# Designing a nanobody against a Flavobacteriia lipocalin family protein

The target, a lipocalin family protein from Flavobacteriia: MKSAKLKSLKRLTRILGLSVFLFLVACEEDPINVDDRTQWLGAWVCNETSGDFAPQSYTITVYEGVQLDEITITGLHNEGTSWTIDANVYNRQLQIPSQTVDGLTISGSGSINSTGEQVNMTFTFNDGTGADNVVAYWTR

The starting nanobody, numbered sequentially along its chain: EVQLQASGGGLVQAGGSLRLSCAASRSIDSFLLMGWYRQAPGKQRELVASIQSGGITLYPDSVKGRFAISRDNAENTVYLQMNSLKPEDTAVYYCNTLGPYGEYFWGQGTQVTVSS

The predicted pose of the binder on its target:
């Protein structure tokens, strides 16, 4: 009987889908460079604890970049929603290659903790008046 | 929870155009980003276009200058205008949204087939 078998498969698929989703949430054991930029994505509060403007707190937003290991970060160093930089992520590590965007130069590195709830980073920012060496963490 | 309905796919000859639509079941003002992805058989899903809530757009080089993403907040709809289509653009196209905690919501795909 078609409907009985399909109903069982659909229920199993939904239950397995939920279980797979729960296992993915508990999948701390996936330590390698899986294409899981999702742990970085979305809105964060960036807290600068050292640097020329510290202490300061502001919202940043992280999006996927074009390449599988790329993200973009909007608003870092409190530069607002129109300033977006590129970064690479790999194995819970973040790298901001040296780049100049709208006359502002930045480079840096950081990491995301195993729960995906905090990022710790440092970066060097230069608006043409000298380097600002910043220590920051992101929470949400 | 949001539901996304993608439409506008079809069969088109090389050099032609199509416009895809993605209607959201609720206001798109609350999403950080709306995007279009595509996946051809045997290939990984790839970004085609995205638009941030602030209007900033992103395109890979393979479609830059040919594709344009836009949004209409009043209609809760995101569009993908695809011009100068090539056979290598043949794929299933998916729209998605990004929520504030990095969660994606995906629509069902719409098939685009470009014949040579």
């Amino acid at each position: 009987m078609k409907s009985a078998k399909l109903k069982s498969l659909k229920r199993l698929t939904r239950i397995l889908g939920l279980s797979v989703f729960l296992f993915l949430v508990a999948c701390e054991e996936d330590p390698i460079n899986v294409d899981d930029r999702t742990q970085w994505l979305g809105a964060w509060v960036c807290n600068e604890t050292s640097g020329d403007f510290a202490p300061q707190s502001y919202t940043i937003t992280v999006y996927e970049g074009v390449q599988l290991d790329e993200i973009t970060i909007t608003g870092l160093h409190n530069e607002g929603t129109s300033w977006t930089i590129d970064a690479n992520v790999y194995n819970r590590q973040l790298q901001i290659p040296s780049q100049t965007v709208d006359g502002l130069t930045i480079s840096g590195s950081g990491s995301i903790n195993s729960t995906g709830e905090q990022v710790n980073m440092t970066f060097t920012f230069n608006d043409g008046t000298g380097a600002d060496n910043v220590v920051a963490y992101w929470t949400r | 929870e949001v539901q996304l309905q993608a439409s506008g796919g079809g069969l088109v000859q090389a050099g032609g155009s199509l416009r895809l639509s993605c209607a959201a079941s609720r206001s798109i003002d609350s999403f950080l980003l709306m995007g279009w992805y595509r996946q051809a058989p045997g290939k990984q899903r790839e970004l085609v276009a995205s638009i941030q809530s602030g209007g900033i757009t992103l395109y890979p080089d393979s479609v830059k200058g040919r594709f344009a993403i836009s949004r209409d907040n009043a209609e809760n709809t995101v569009y993908l205008q695809m011009n100068s289509l090539k056979p290598e653009d043949t794929a299933v196209y998916y729209c998605n949204t990004l929520g504030p905690y990095g969660e994606y919501f995906w629509g069902q795909g719409t098939q685009v087939t470009v014949s040579s």

All structures and outcomes here are computed, not measured, with each binding verdict drawn from a predicted interface.

## 1. What does Q52Y+G54N do in CDR2?

Predicted affinity increases, and this variant becomes the working design. The binder's Q52 only rests against the target's Y63, while tyrosine keeps that contact and hydrogen-bonds to T72 and the E64 backbone. N54 bonds to the backbone of target T81, where glycine had no steady partner.

The pose shifts too: binder S50 and S53 gain hydrogen bonds to target E64 and Y63, respectively, and binder L33 meets E64, while Y104 leaves target T38. Either replacement, or both, could account for the gain.

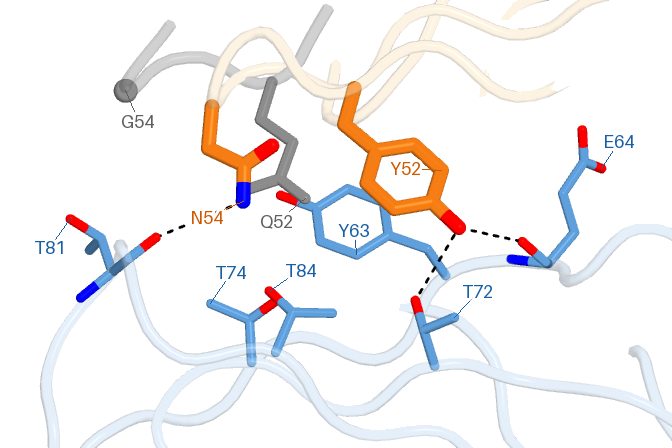
Q52Y+G54N beside target Y63, E64, T72 and T81, with old side chains in gray, new ones in orange and target residues in blue. These views use one predicted model apiece and draw its polar contacts as dashes; only those that persist from model to model count as bonds in the text.

## 2. How does S53V fare next door?

Predicted affinity is essentially unchanged, so the working design keeps serine. The binder's S53 hydrogen-bonds to target Y63, whereas valine has no hydroxyl and only grazes the ring. That bond apparently contributes little.

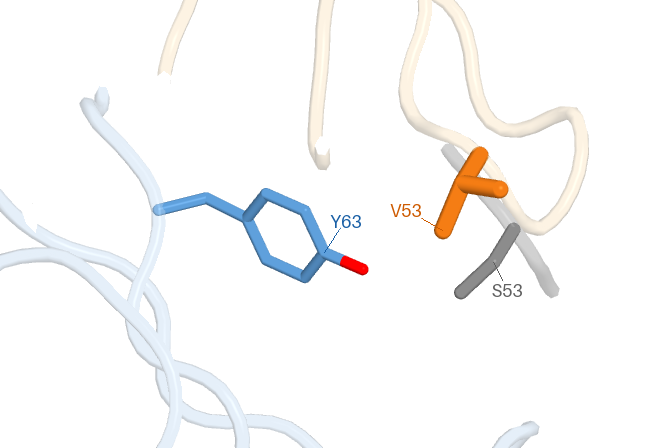
S53V beside target Y63.

## 3. What happens with L33T in CDR1?

This variant is expected to be a much stronger binder and takes over as the working design. Like leucine, threonine sits against target Y63 and E64, but it adds a hydrogen bond to E64. Meanwhile, the binder's framework Y37 gives up its contacts with E64, and Y104 returns to target T38.

As the only replacement, L33T earns the credit. A small side chain with a hydroxyl probably suits the glutamate's carboxylate better than a purely hydrocarbon one.

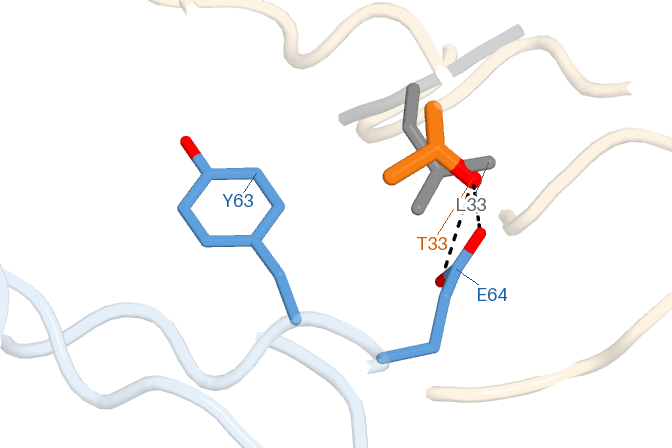
L33T beside target Y63 and E64.

## 4. What is the effect of Y52R+S53R?

Predicted affinity decreases sharply, and the variant is dropped. In the working design, these CDR2 residues engage target Y63, E64 and T72. With the arginines, no reliable pose emerges, so there are no new contacts to compare. Losing the tyrosine ring and crowding long, positive side chains together are both plausible causes.

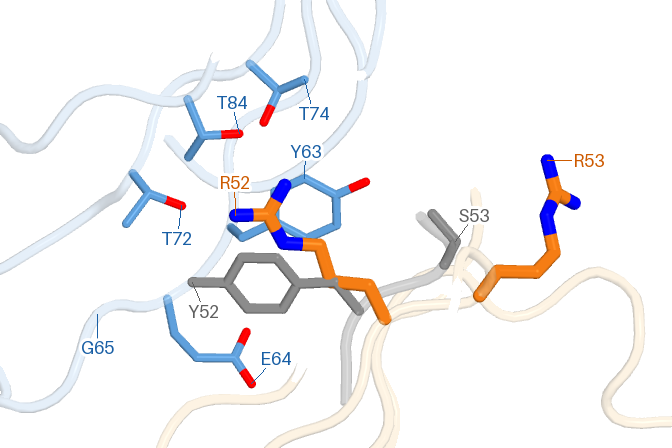
Y52R+S53R laid onto the working design's pose, near target Y63, E64 and T72.

## 5. Where does T33R+Y52H+Y104E lead?

The combination is expected to hurt binding badly and is set aside. Binder R33 forms a salt bridge with target E64, but H52 keeps only the packing on Y63. In CDR3, Y104 lay against target T38, L41 and E64 and hydrogen-bonded to E64. Its glutamate replacement merely brushes T38 and L41, and may be repelled by E64.

Binder S50 and S53 also lose their hydrogen bonds, and Y37 switches from target R37 to E64. The salt bridge evidently cannot offset the losses, though no single replacement can be blamed.

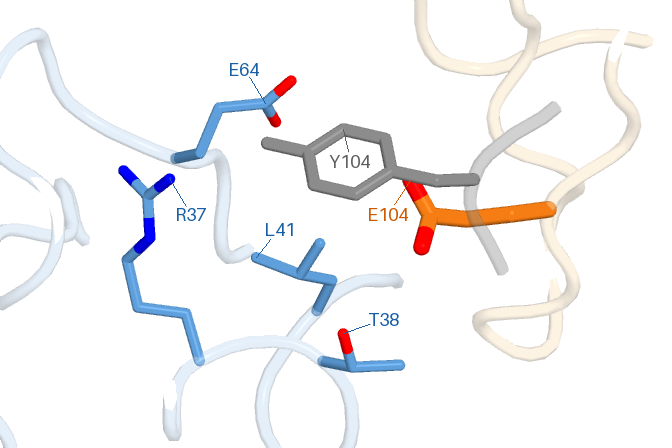
Y104E near target R37, T38, L41 and E64.

## 6. What comes of Y52F+Y101F?

This variant is expected to be a weaker binder, so both tyrosines stay. The binder's F52 packs against target Y63 and T72 but cannot hydrogen-bond to T72 or the E64 backbone. In CDR3, position 101 only skims the target around L41 and R140 with either ring. The missing hydroxyl at 52 is therefore the likelier cause, although the pair does not isolate it.

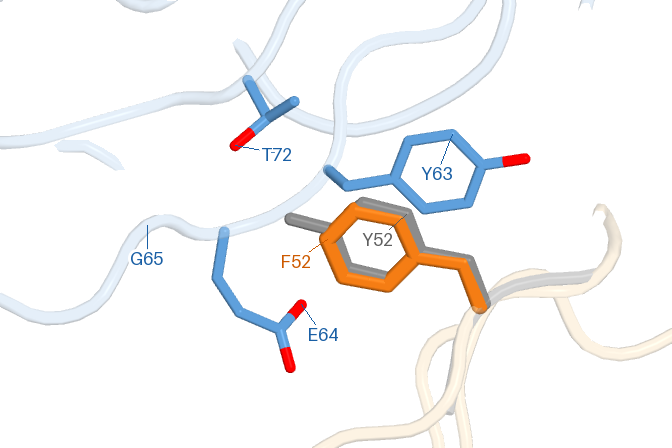
Y52F near target Y63, E64 and T72.

## 7. How does T57L+P100E+Y101G play out?

These replacements are expected to enhance affinity, and all three enter the working design. Binder position 57 in CDR2 has no steady target contact before or after. In CDR3, E100 keeps proline's main-chain hydrogen bond to the backbone of target A43, and G101 stays as marginal to L41 and R140 as tyrosine was.

Elsewhere, binder Y52 gains packing against target T72. The contacts do little to explain the improvement, though a more flexible CDR3 may settle more easily.

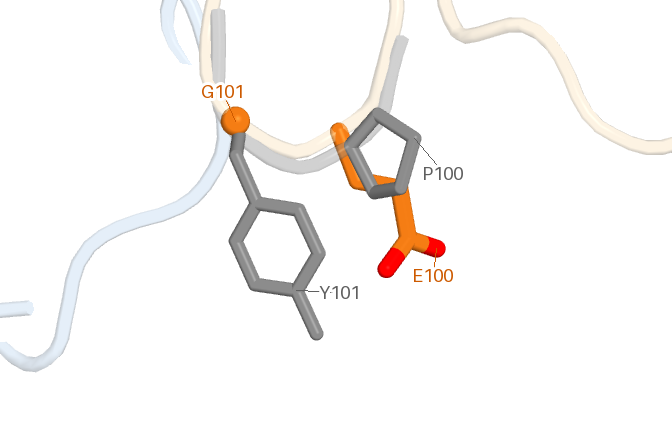
P100E+Y101G, with no target residue close enough to be drawn.

## 8. What does L58Y+G99S change?

Predicted affinity falls steeply, and the working design stands. The binder's L58 in CDR2 lies against the target loop at G65 and V66, while tyrosine makes only glancing contact with E64 and V66. In CDR3, serine loses the faint contact that G99 had with target G42.

The nanobody adopts a different pose. The ring may be too bulky for that loop, or CDR3 may need glycine's flexibility at 99.

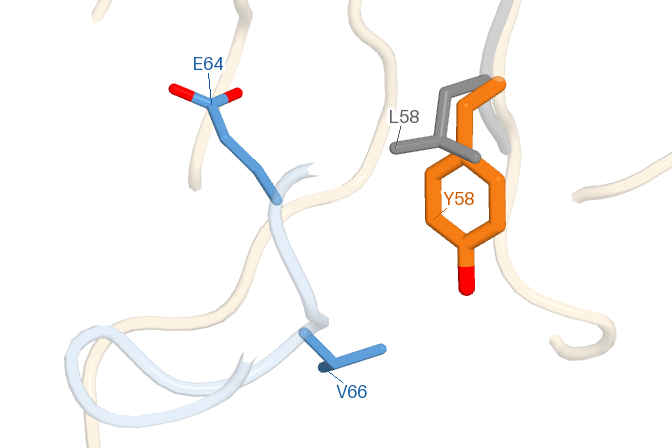
L58Y near target E64 and V66, with the old binder laid onto the new pose.

## 9. What about G102S in CDR3?

This replacement is expected to reduce affinity and is not kept. The binder's G102 only lightly contacts target T38, L41, G42 and R140, whereas serine hydrogen-bonds to R140 and the L41 backbone. But the pose shifts, and binder E100 loses its backbone bond to target A43. The new bonds seem to come at the cost of a more useful loop placement.

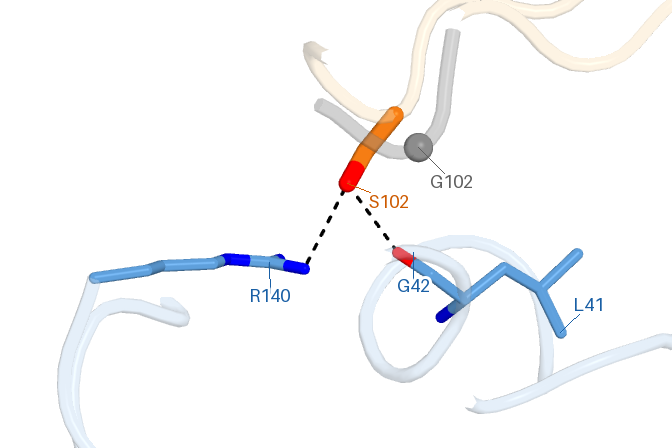
G102S near target L41, G42 and R140.

## 10. What follows from S50D+S53L+L98M?

The result is expected to be a far weaker binder, with no trustworthy pose, and is discarded. In the working design, S50 and S53 hydrogen-bond to target E64 and Y63, and L98 in CDR3 rests on target L41.

Aspartate at 50 would put a negative charge beside E64, making it a natural suspect, especially since position 53 tolerated valine. The leucine and methionine could still contribute.

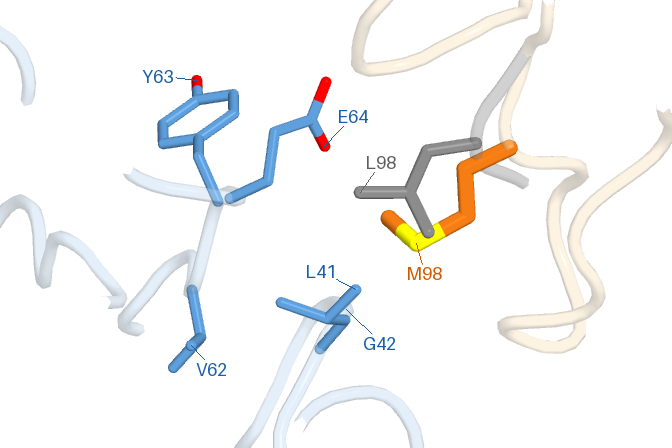
L98M laid onto the working design's pose, near target L41, G42 and E64.

## 11. What does Y52Q do on its own?

Restoring the original glutamine is expected to reduce affinity greatly, so tyrosine remains. Q52 retains packing on target Y63 but loses T72 and the hydrogen bond to the E64 backbone. The pose shifts, and binder S50, N54 and I56 lose their contacts with target E64, T81 and T84, respectively.

This variant isolates the importance of Y52. Its rigid ring and terminal hydroxyl appear to hold much of CDR2 in place.

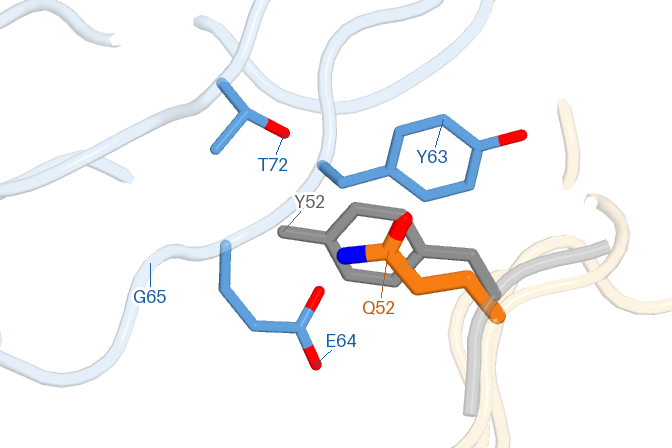
Y52Q near target Y63, E64 and T72.

## 12. How does T33M+Y52H turn out?

Predicted affinity decreases by a wide margin, and neither replacement is kept. The binder's M33 still touches target E64 but gives up threonine's hydrogen bond and its packing on Y63. H52 contacts only Y63, probably because it is too short to reach tyrosine's other partners.

Binder Y37 returns to E64 while S50 loses it. With both 33 and 52 altered, their shares of the loss cannot be separated.

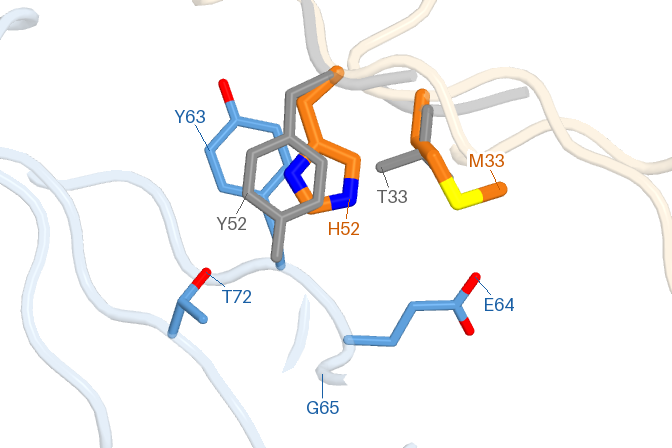
T33M+Y52H near target Y63, E64 and T72.

## 13. What is the outcome of T33Y+Y52Q+G101Y?

This set is expected to hurt binding severely and is left behind. No dependable pose shows what replaces the contacts of binder T33 and Y52 around target Y63, E64 and T72. Y52Q was already costly alone and could explain the result, so little can be concluded about tyrosine at 33 or at the peripheral position 101.

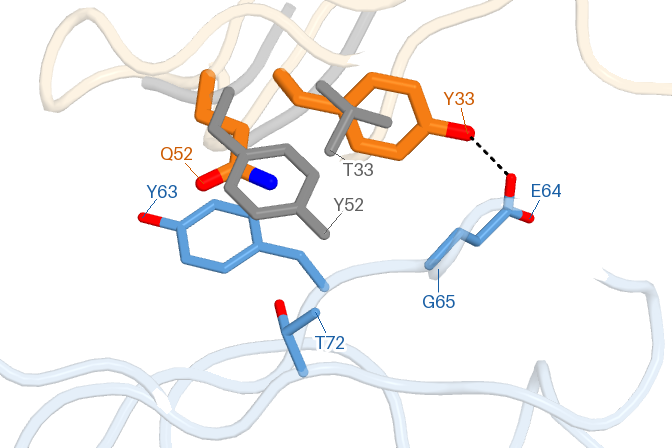
T33Y+Y52Q near target Y63, E64 and T72.

## 14. What happens in CDR2 with N54S+I56T?

A much weaker binder is expected, and the working design is unchanged. Its N54 hydrogen-bonds to the backbone of target T81, and its I56 leans on target T84. Serine is shorter and threonine less hydrophobic, so both contacts could suffer, but the variant's pose is too uncertain to tell.

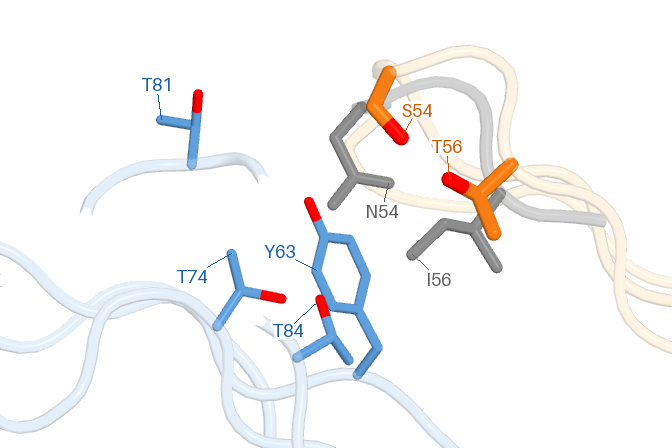
N54S+I56T laid onto the working design's pose, near target T81 and T84.

## 15. How does L32P+S50T fare?

Predicted affinity drops heavily, and this pair is also rejected. The binder's L32 in CDR1 covers target G42, T61 and Y63, while S50 bonds to E64. Proline could distort the loop, and threonine's extra methyl could crowd the glutamate. Without a credible pose, both explanations remain guesses.

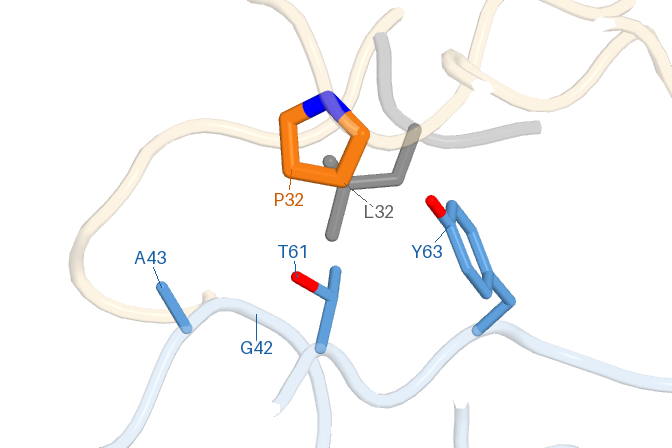
L32P near target G42, T61 and Y63.

## What does this target want from a binder?

The best design comes from variant 7. It carries L33T+Q52Y+G54N+T57L+P100E+Y101G and is expected to be a much stronger binder than the starting nanobody, with a confidently modelled interface.

Its sequence: EVQLQASGGGLVQAGGSLRLSCAASRSIDSFLTMGWYRQAPGKQRELVASIYSNGILLYPDSVKGRFAISRDNAENTVYLQMNSLKPEDTAVYYCNTLGEGGEYFWGQGTQVTVSS

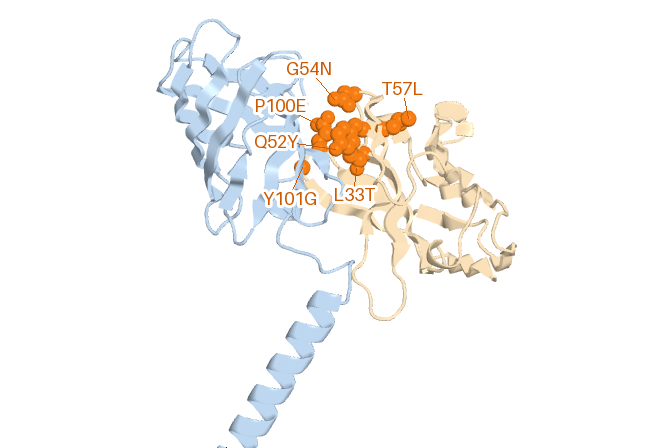
The final complex, with the target in pale blue, the binder in pale orange and side chains that differ from the start as orange spheres.

The predictions favor a binder built around target Y63 and E64. The clearest preferences are a small hydroxyl-bearing threonine at binder position 33 and a tyrosine at 52, which combines ring packing with hydrogen bonds to T72 and the E64 backbone. Binder S50 and Y104 also offer hydroxyls to E64, while position 53 accepts serine or valine.

Around that core, the modelled interface uses aliphatic side chains: binder L32 on target G42, T61 and Y63, I56 on T84, L58 on G65 and V66, and L98 on L41. Binder N54 supplies an amide to the target's T81 backbone. These residues were only changed in combination, so their individual value is less certain.

In CDR3, the predictions favor glycine at 102 and an intact backbone bond from position 100 to target A43. They argue against giving up Y52 and, more tentatively, against long or bulky side chains at 33 and acidic ones near target E64. An added hydrogen bond or salt bridge is not expected to help if the rest of the interface loses its footing.